The target was an esterase Ig-like N-terminal domain-containing protein from an unclassified Catenibacterium.

Target sequence: MKHRGTQKVVVTGEDFGPAVKKTIIKLNQVIDLIDMNNLKVIEEKNGVLDEITGEEGIIRTEREIINAYISDEYGNKVNTASCYVAIELAISPSVGSPFIFHATTQLNNWCNPYRIYIYIYMVWMLIRILM

Starting nanobody, numbered sequentially along the chain: QVQLVESGGGLVQAGGSLRLSCAASGFTSDDYIMGWYRQAPGKQRELVAAIDDDGETFYADFVKGRFTISRGNAKNTVYLQMNSLSVEDTAVYYCATNEMTDGPGGLTAYWGQGTQVTVSS

Structure prediction before any mutation:
């Protein structure tokens, strides 16, 4: 079940370029606890399949979650119930970048598509959110 | 109306196997996650495994590779293959899904009737 609503992605500038380091999701209900073991984040992007040939295609990667917590709308941790959840993700030169070098054009540009799916596997909430 | 019907429960010796089935109908969308839950006497209901329409899976930590969730090819059917069963797996197993709307409090859960799994030592 795809959830629609306001979601935010925090993109940071790293030495290796932009990276999606954090997501902030708004749920349609207030919750007071989240456990990162009940979350899964899948990145799906048009990326480099073959470094030698420069062939591109869809790459699906489960992102490593570093931390997850109830937040305000700006992604700051709060100690009260809220409809916002912040999820912090591990990044590296090869993981989390929505902006890659394309050998065919010899230019850095956005991956098309670039998708983040957030799965919530709680007793009261079994949903997938497309960012 | 979403309707979920479980089957495949029963009595099995420790170390044995069972395969649970969940037949689903009445969805308004093809984009859904089906979950298997269980509840033992005196315990809270807990999520066991889940699978979505794209085949993405989730397993609770206590599963430890013993259970496999899968989908039927041409049907709205979900299976739970349970191997290496122990007494701690004794519970009523439920198939469930959620329907979510954009409005406040717009999450509706749909549950099957449950199927009993009993593991004897």
């Amino acid at each position: 079940m795809k959830h629609r609503g306001t979601q935010k992605v925090v993109v940071t500038g790293e030495d290796f370029g932009p990276a999606v380091k954090k997501t902030i999701i708004k749920l349609n209900q207030v919750i007071d606890l989240i456990d990162m073991n009940n979350l899964k984040v899948i990145e799906e992007k048009n990326g480099v399949l073959d470094e030698i040939t420069g062939e591109e295609g869809i790459i699906r990667t489960e992102r490593e979650i570093i931390n997850a917590y109830i937040s305000d709308e700006y992604g700051n941790k709060v100690n009260t119930a809220s409809c916002y959840v912040a999820i912090e993700l591990a990044i590296s030169p090869s993981v989390g970048s929505p902006f890659i070098f394309h050998a065919t054009t010899q230019l850095n540009n956005w991956c098309n598509p670039y998708r983040i799916y957030i799965y919530i596997y709680m007793v009261w909430m079994l949903i997938r959110i497309l960012m | 109306q979403v309707q979920l019907v479980e089957s495949g429960g029963g009595l099995v010796q420790a170390g044995g196997s069972l395969r649970l089935s969940c037949a689903a109908s009445g969805f308004t969308s093809d984009d859904y996650i089906m979950g298997w839950y269980r509840q033992a006497p005196g315990k809270q209901r807990e999520l066991v495994a889940a699978i979505d329409d794209d085949g993405e899976t989730f397993y609770a930590d206590f599963v430890k590779g013993r259970f496999t969730i899968s989908r039927g090819n041409a049907k709205n059917t979900v299976y739970l293959q349970m191997n290496s069963l122990s007494v701690e797996d004794t519970a009523v197993y439920y198939c469930a899904t959620n329907e979510m709307t954009d409005g406040p409090g717009g999450l509706t859960a749909y549950w099957g009737q449950g199927t009993q799994v009993t593991v004897s030592s």

All structures and outcomes were computed rather than measured, with each effect obtained by comparing predicted interfaces.

The first step changed binder Phe58 to Gln in CDR2 and Gly105 to Thr in CDR3. Phe58 had rested against target Tyr121, and Gly105 had shared a main-chain hydrogen bond with target Asn28. The result was a large predicted loss, so the starting design remained the parent, the best design on which to build. The variant could not be placed reliably on the target. Either the missing aromatic ring or a less flexible loop could have been responsible.

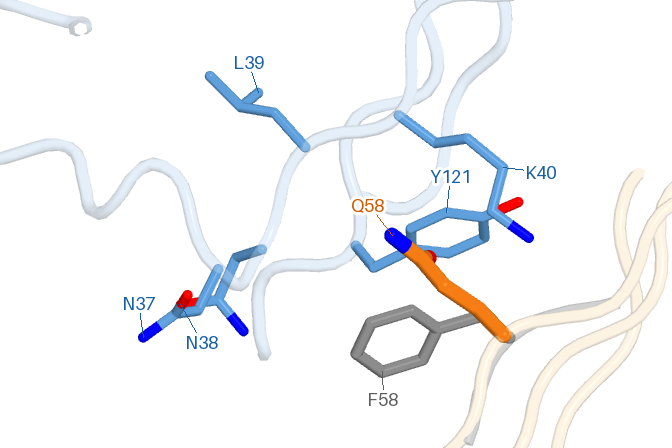
Phe58 to Gln, overlaid on the parent's pose, with the old side chain in gray, the new one in orange and target residues, including Lys40 and Tyr121, in blue. The close-ups each come from a single predicted structure, whose polar contacts are dashed; the text goes by what most predictions agree on, which may be fewer bonds.

Next, Asn98 to Phe was paired with Glu99 to Leu in CDR3. Asn98 had hydrogen-bonded to the backbone of target Leu126, while Glu99 had touched target Met1. Predicted binding was much weaker, and the arrangement of the complex was uncertain. A phenyl ring cannot supply the amide's hydrogen bond, which may have mattered, although the two replacements were not separated.

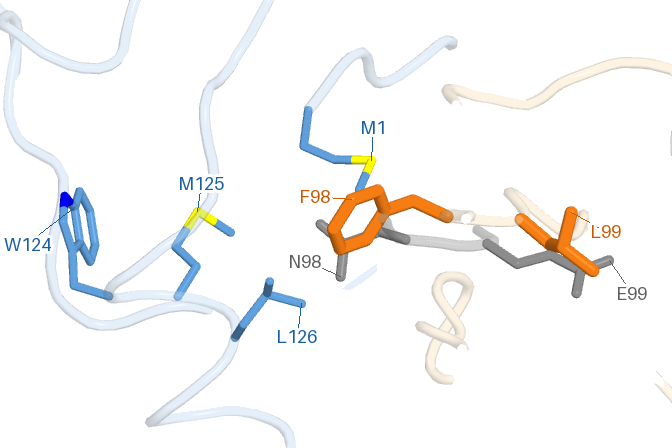
Asn98 to Phe and Glu99 to Leu, with target Met1, Trp124, Met125 and Leu126.

The third step combined Ile33 to Val in CDR1 with Met100 to Tyr in CDR3. Ile33 had sat among target Tyr119, Leu126, Ile127 and Arg128, and Met100 against target Met1, His3, Asn28 and Ile127. A large predicted loss followed. With no dependable model of the complex, this step alone could not show which replacement was at fault.

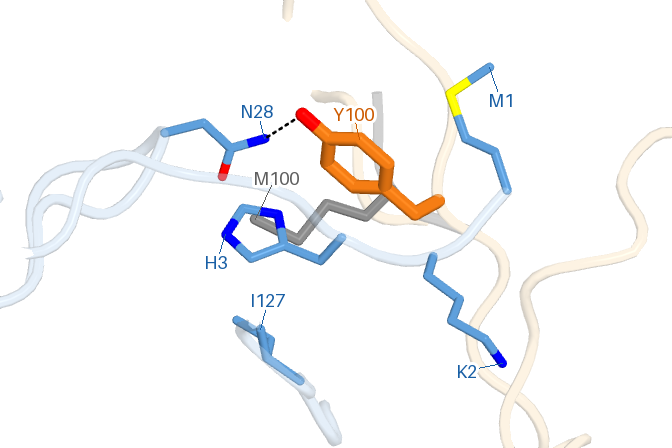
Met100 to Tyr, with target Met1, His3, Asn28 and Ile127.

Binder Ile33 was then changed to Ala on its own, cutting back the side chain that met target Tyr119 and the stretch from Leu126 to Arg128. Predicted binding was far weaker, and no convincing binding mode emerged. Isoleucine probably filled a space against these strands that a methyl group could not. A similar loss of packing might have affected the valine variant.

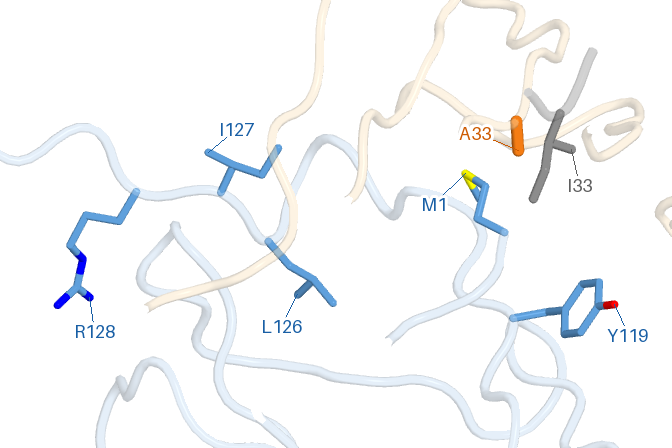
Ile33 to Ala, with target Tyr119, Leu126, Ile127 and Arg128.

In CDR2, Ala50 to Ser altered a small residue tucked against target Tyr121 and Leu126. This brought a large predicted loss and left the binder's position unresolved. The likely cost was that of burying a hydroxyl group in nonpolar surroundings with little room to spare.

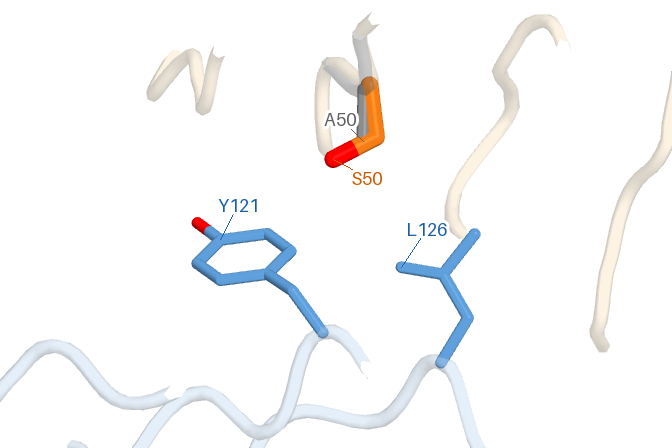
Ala50 to Ser, overlaid on the parent's pose, with target Tyr121 and Leu126.

The sixth step joined Gly35 to Ile in CDR1 with Glu56 to Trp in CDR2. Gly35 had only grazed target Leu126. Glu56 had lain against target Lys40, Ile42 and Tyr119 and formed salt bridges with Lys40 and Arg60, while sitting near the like charge of target Glu62. Predicted binding became much weaker, with no trustworthy placement. Both replacements added considerable bulk, and either could have crowded the interface.

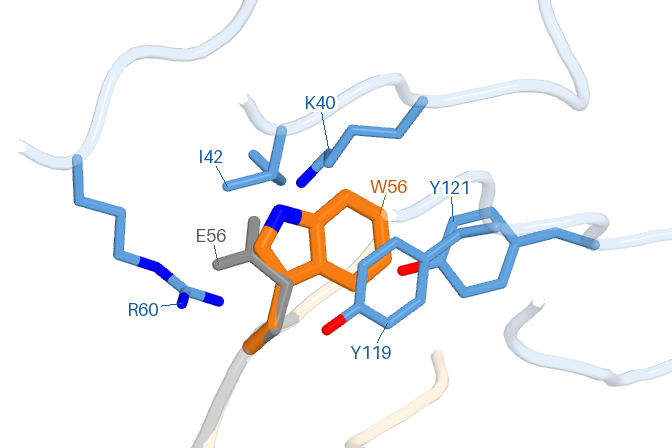
Glu56 to Trp, overlaid on the parent's pose, with target Lys40, Ile42, Arg60 and Tyr119.

Leu107 to Arg replaced a CDR3 residue that had leaned on target Met125. The predicted loss was large, and the modelled complex was too uncertain to interpret. A charged guanidinium group was presumably a poor substitute for leucine beside the nonpolar methionine.

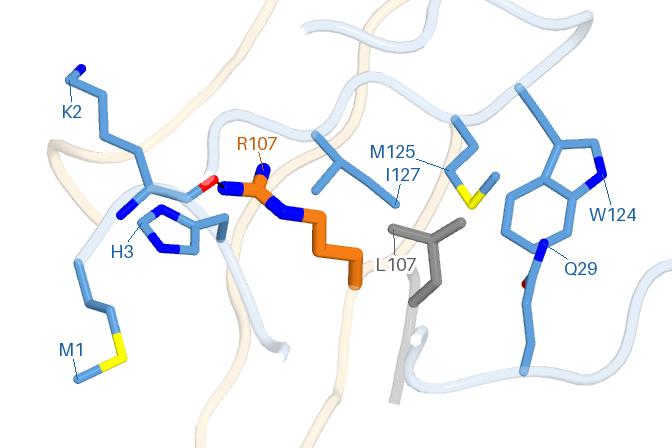
Leu107 to Arg, with target residues including His3, Trp124, Met125 and Ile127.

Asp31 to Val in CDR1 was then made together with Gly106 to Leu in CDR3. Asp31 had contacted target Met1 and Lys2, hydrogen-bonded to their backbone and paired with the charge of target Arg128, whereas Gly106 had merely brushed target Asn28. Predicted binding was far weaker, and the binder had no well-defined position. The removal of the carboxylate and the added bulk in the loop were both plausible causes.

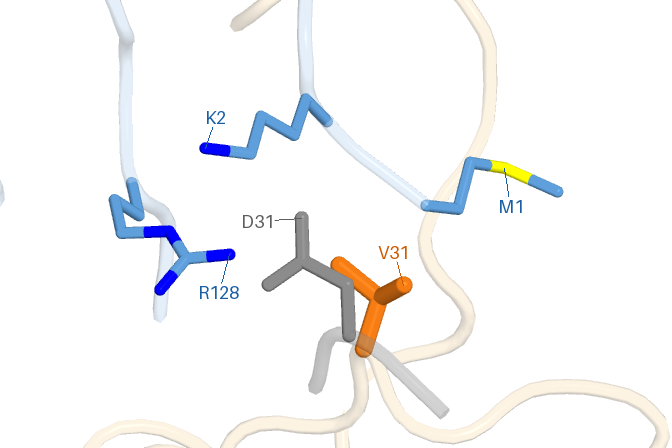
Asp31 to Val, with target Met1, Lys2 and Arg128.

The ninth step, still on the starting design, made Met100 to Tyr alone, at the CDR3 position touching target Met1, His3, Asn28 and Ile127. It gave a predicted gain, and the variant became the parent. Tyr100 kept the contacts with His3, Asn28 and Ile127, exchanged Met1 for target Met125, and hydrogen-bonded to the Asn28 backbone. The main chain of binder Gly106 also bonded to Asn28, and binder Asn98 settled against target Leu126. Tyrosine seemed to anchor the loop by combining a broad ring with a polar tip. This result pointed to Ile33 to Val as the likely liability in the third step.

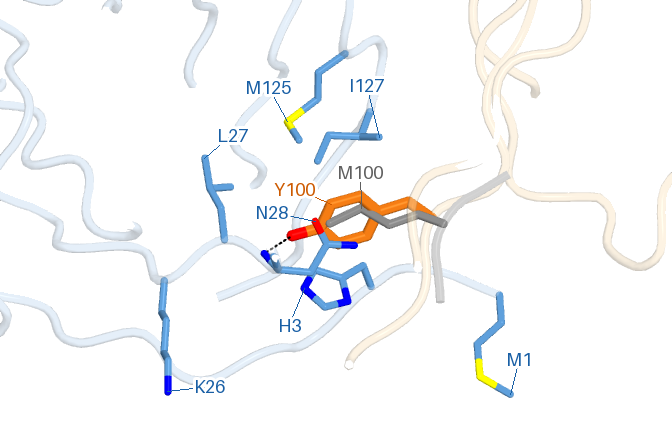
Met100 to Tyr, with target His3, Asn28, Met125 and Ile127.

On this parent, Asp102 to Leu replaced a CDR3 side chain that had hydrogen-bonded to target His3. A large predicted loss resulted, without a reliable structure for the complex. Leucine cannot accept such a bond, and the aspartate may also have helped to shape the loop.

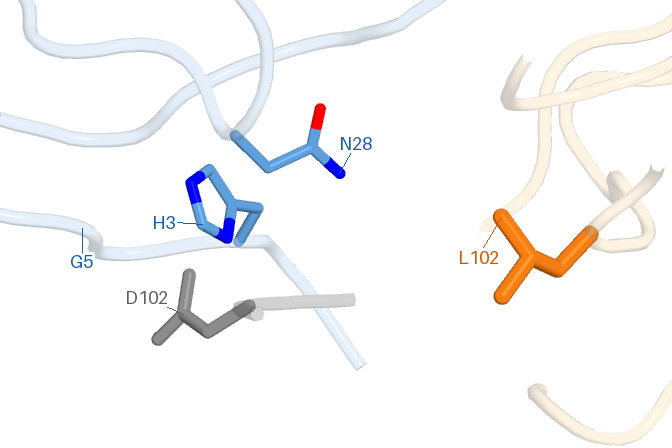
Asp102 to Leu, overlaid on the parent's pose, with target His3, Gly5 and Asn28.

The next replacement, Leu107 to Asp, returned to the binder residue lying against target Met125. Predicted binding was much weaker. Asp107 made only glancing contact with target His3 and Asn28, and binder Tyr100 lost its hydrogen bond and its packing against target Asn28 and Met125. New framework contacts, from Tyr37 to the backbone of target Met122 and from Leu47 to target Leu126, did not compensate. Since charges of both signs fared badly, position 107 probably needed a hydrophobic side chain to keep CDR3 seated.

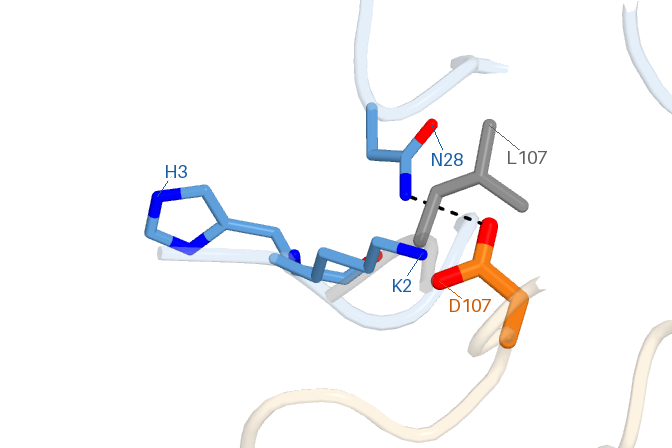
Leu107 to Asp, with the parent overlaid on the variant's pose beside target Lys2, His3 and Asn28.

Binder Tyr100 was then changed to Phe. The tyrosine had touched target His3, Asn28, Met125 and Ile127 and bonded to the Asn28 backbone. There was a predicted loss, and tyrosine was retained. Phe100 lay against target Met1, His3 and Asn28 without that bond, and the main chains of binder Thr101 and Gly106 also lost their bonds to Asn28. Because the two side chains differ only by a hydroxyl, that group appeared to support a small polar network.

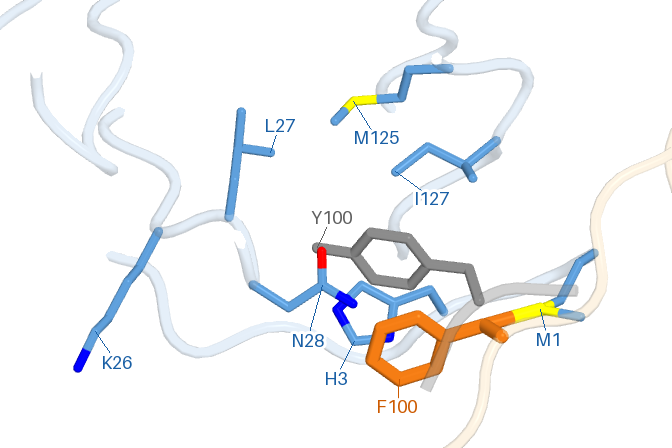
Tyr100 to Phe, with target Met1, His3, Asn28, Met125 and Ile127.

The thirteenth step coupled Glu56 to Ile with Asn98 to Tyr. Binder Glu56 had bridged to target Lys40 and Arg60 while lying on Ile42 and Tyr119, and binder Asn98 had touched target Leu126 and bonded to its backbone. Predicted binding was far weaker, and no credible docking was obtained. The loss could not be apportioned between the removal of a charge and the insertion of a large ring.

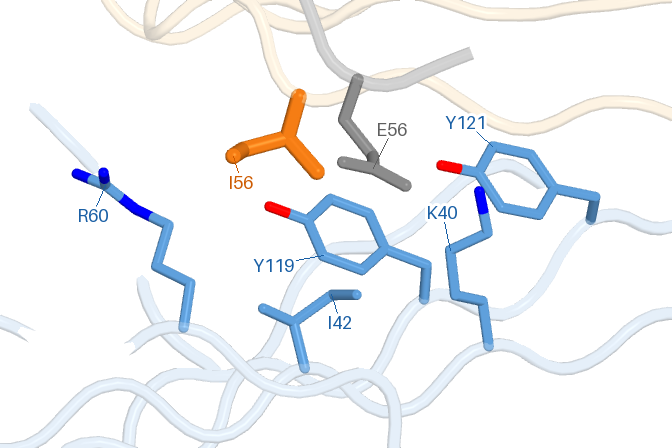
Glu56 to Ile, with target Lys40, Ile42, Arg60 and Tyr119.

In CDR2, Asp54 to Leu replaced a residue that had formed a salt bridge with target Arg128. Predicted binding was stronger, making this variant the new parent. Leu54 lay against target Tyr117 and Arg128, although contacts lapsed between binder Asp31 and target Lys2 and between binder Tyr100 and target Met125. With binder Asp52 and Asp53 available to pair with Arg128, a third carboxylate was probably worth less than added nonpolar contact.

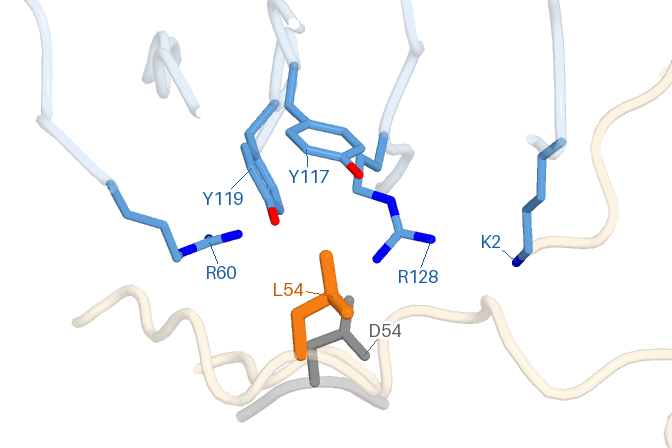
Asp54 to Leu, with target Arg60, Tyr117, Tyr119 and Arg128.

Phe58 to Leu in CDR2 and Gly103 to Glu in CDR3 came next. Phe58 had rested on target Tyr121, and Gly103 had just reached target Asn28. Together they produced a large predicted loss, yet both new residues kept those contacts. Binder Tyr37 lost a hydrogen bond to the backbone of target Val123, while binder Asp31 gained contacts with target Lys2 and Arg128, and binder Gly105 a main-chain bond with Asn28. These shifts did not explain the size of the loss.

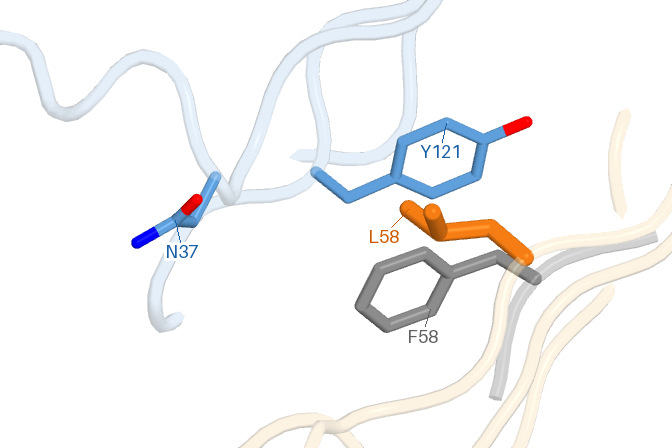
Phe58 to Leu, with target Asn37 and Tyr121.

The sixteenth step coupled Glu56 to Ile with Asn98 to Gln. In the parent, Glu56 still met target Lys40, Ile42, Arg60 and Tyr119, and Asn98 still held target Leu126. The pair yielded a predicted gain and was carried forward. Ile56 kept the packing on Ile42 and Tyr119, giving up both the salt bridges and the like-charge approach to target Glu62. Gln98 preserved the bond to the Leu126 backbone and also reached target Met125, while binder Leu54 shifted from target Arg128 to Arg60. Neither replacement could be credited alone. The contrast with the thirteenth step suggested that position 98 suited an amide better than a ring, although the parents also differed at position 54.

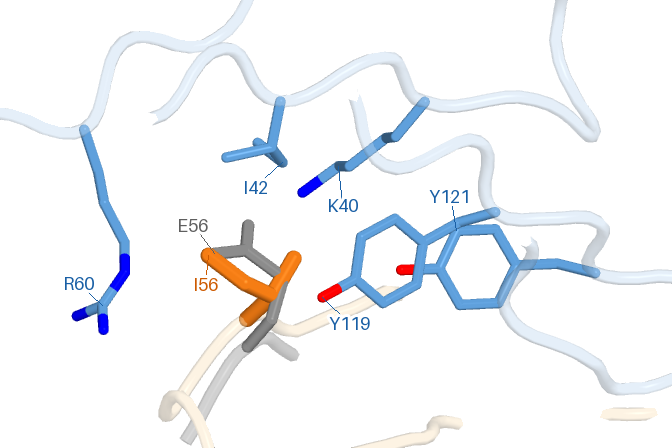
Glu56 to Ile, with target Lys40, Ile42, Arg60 and Tyr119.

Leu54 to Asp then restored the starting residue at a binder position now touching target Arg60 and Tyr117. Predicted binding was much weaker, and the complex was poorly defined. This agreed with the earlier exchange in the opposite direction and suggested that nonpolar packing mattered more here than charge, despite the nearby arginines.

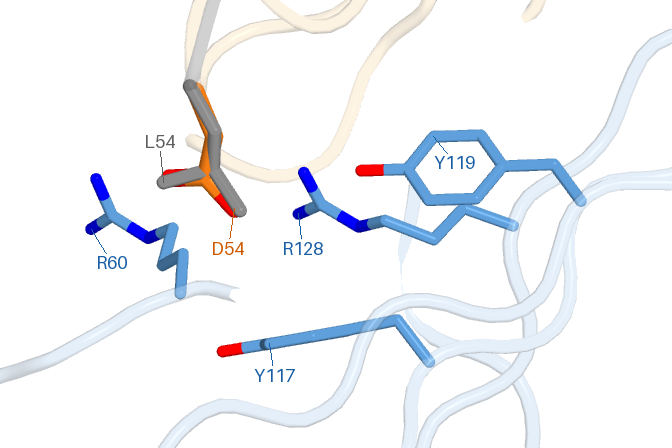
Leu54 to Asp, overlaid on the parent's pose, with target Arg60, Tyr117, Tyr119 and Arg128.

Asp52 to Thr altered a CDR2 residue that had both touched and hydrogen-bonded to target Tyr119 while forming a salt bridge with target Arg128. The step ended in a large predicted loss, with no secure placement of the binder. Threonine, being neutral and branched close to the backbone, probably could not serve both partners as the carboxylate had.

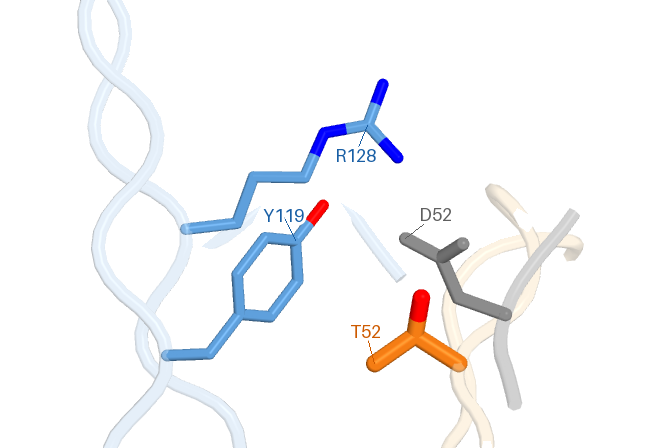
Asp52 to Thr, with target Tyr119 and Arg128.

The best design overall was that of the sixteenth step, carrying Asp54 to Leu, Glu56 to Ile, Asn98 to Gln and Met100 to Tyr. Its predicted binding was far stronger than that of the start, and its interface was modelled with confidence.

Final sequence: QVQLVESGGGLVQAGGSLRLSCAASGFTSDDYIMGWYRQAPGKQRELVAAIDDLGITFYADFVKGRFTISRGNAKNTVYLQMNSLSVEDTAVYYCATQEYTDGPGGLTAYWGQGTQVTVSS

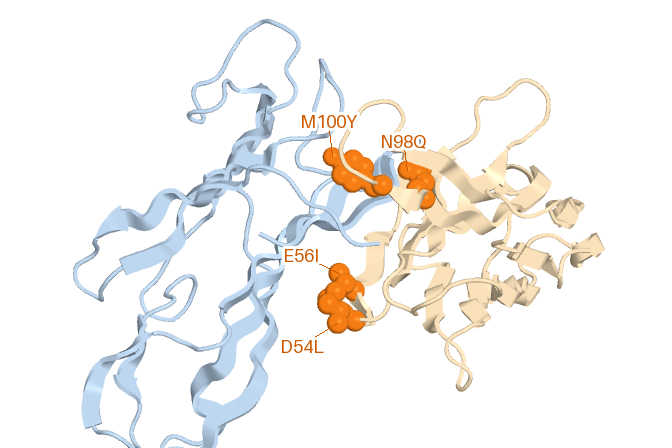
The whole final complex, with the target in pale blue, the binder in pale orange and side chains that differ from the start as orange spheres.

Taken together, the predictions favored a binder that covered the target's strands with closely fitted nonpolar side chains. Single replacements supported Ile33 against target Tyr119 and Leu126 to Arg128, a small Ala50 against target Tyr121 and Leu126, Leu54 against target Tyr117, and Leu107 against target Met125. They also favored precisely placed polar groups: the Asp52 carboxylate between target Tyr119 and Arg128, the Tyr100 hydroxyl at the backbone of target Asn28, and Asp102 near the target's N terminus. Support for an aromatic Phe58, a nonpolar Ile56 and an amide at binder position 98 came only from paired replacements and was less certain.

The predictions argued against shortening binder Ile33, adding polarity at position 50, placing an aspartate at 54 or either charge at 107, and removing the carboxylates at 52 and 102 or the hydroxyl at 100. More tentatively, they disfavored aromatic rings at 98 and larger residues in place of the interface glycines.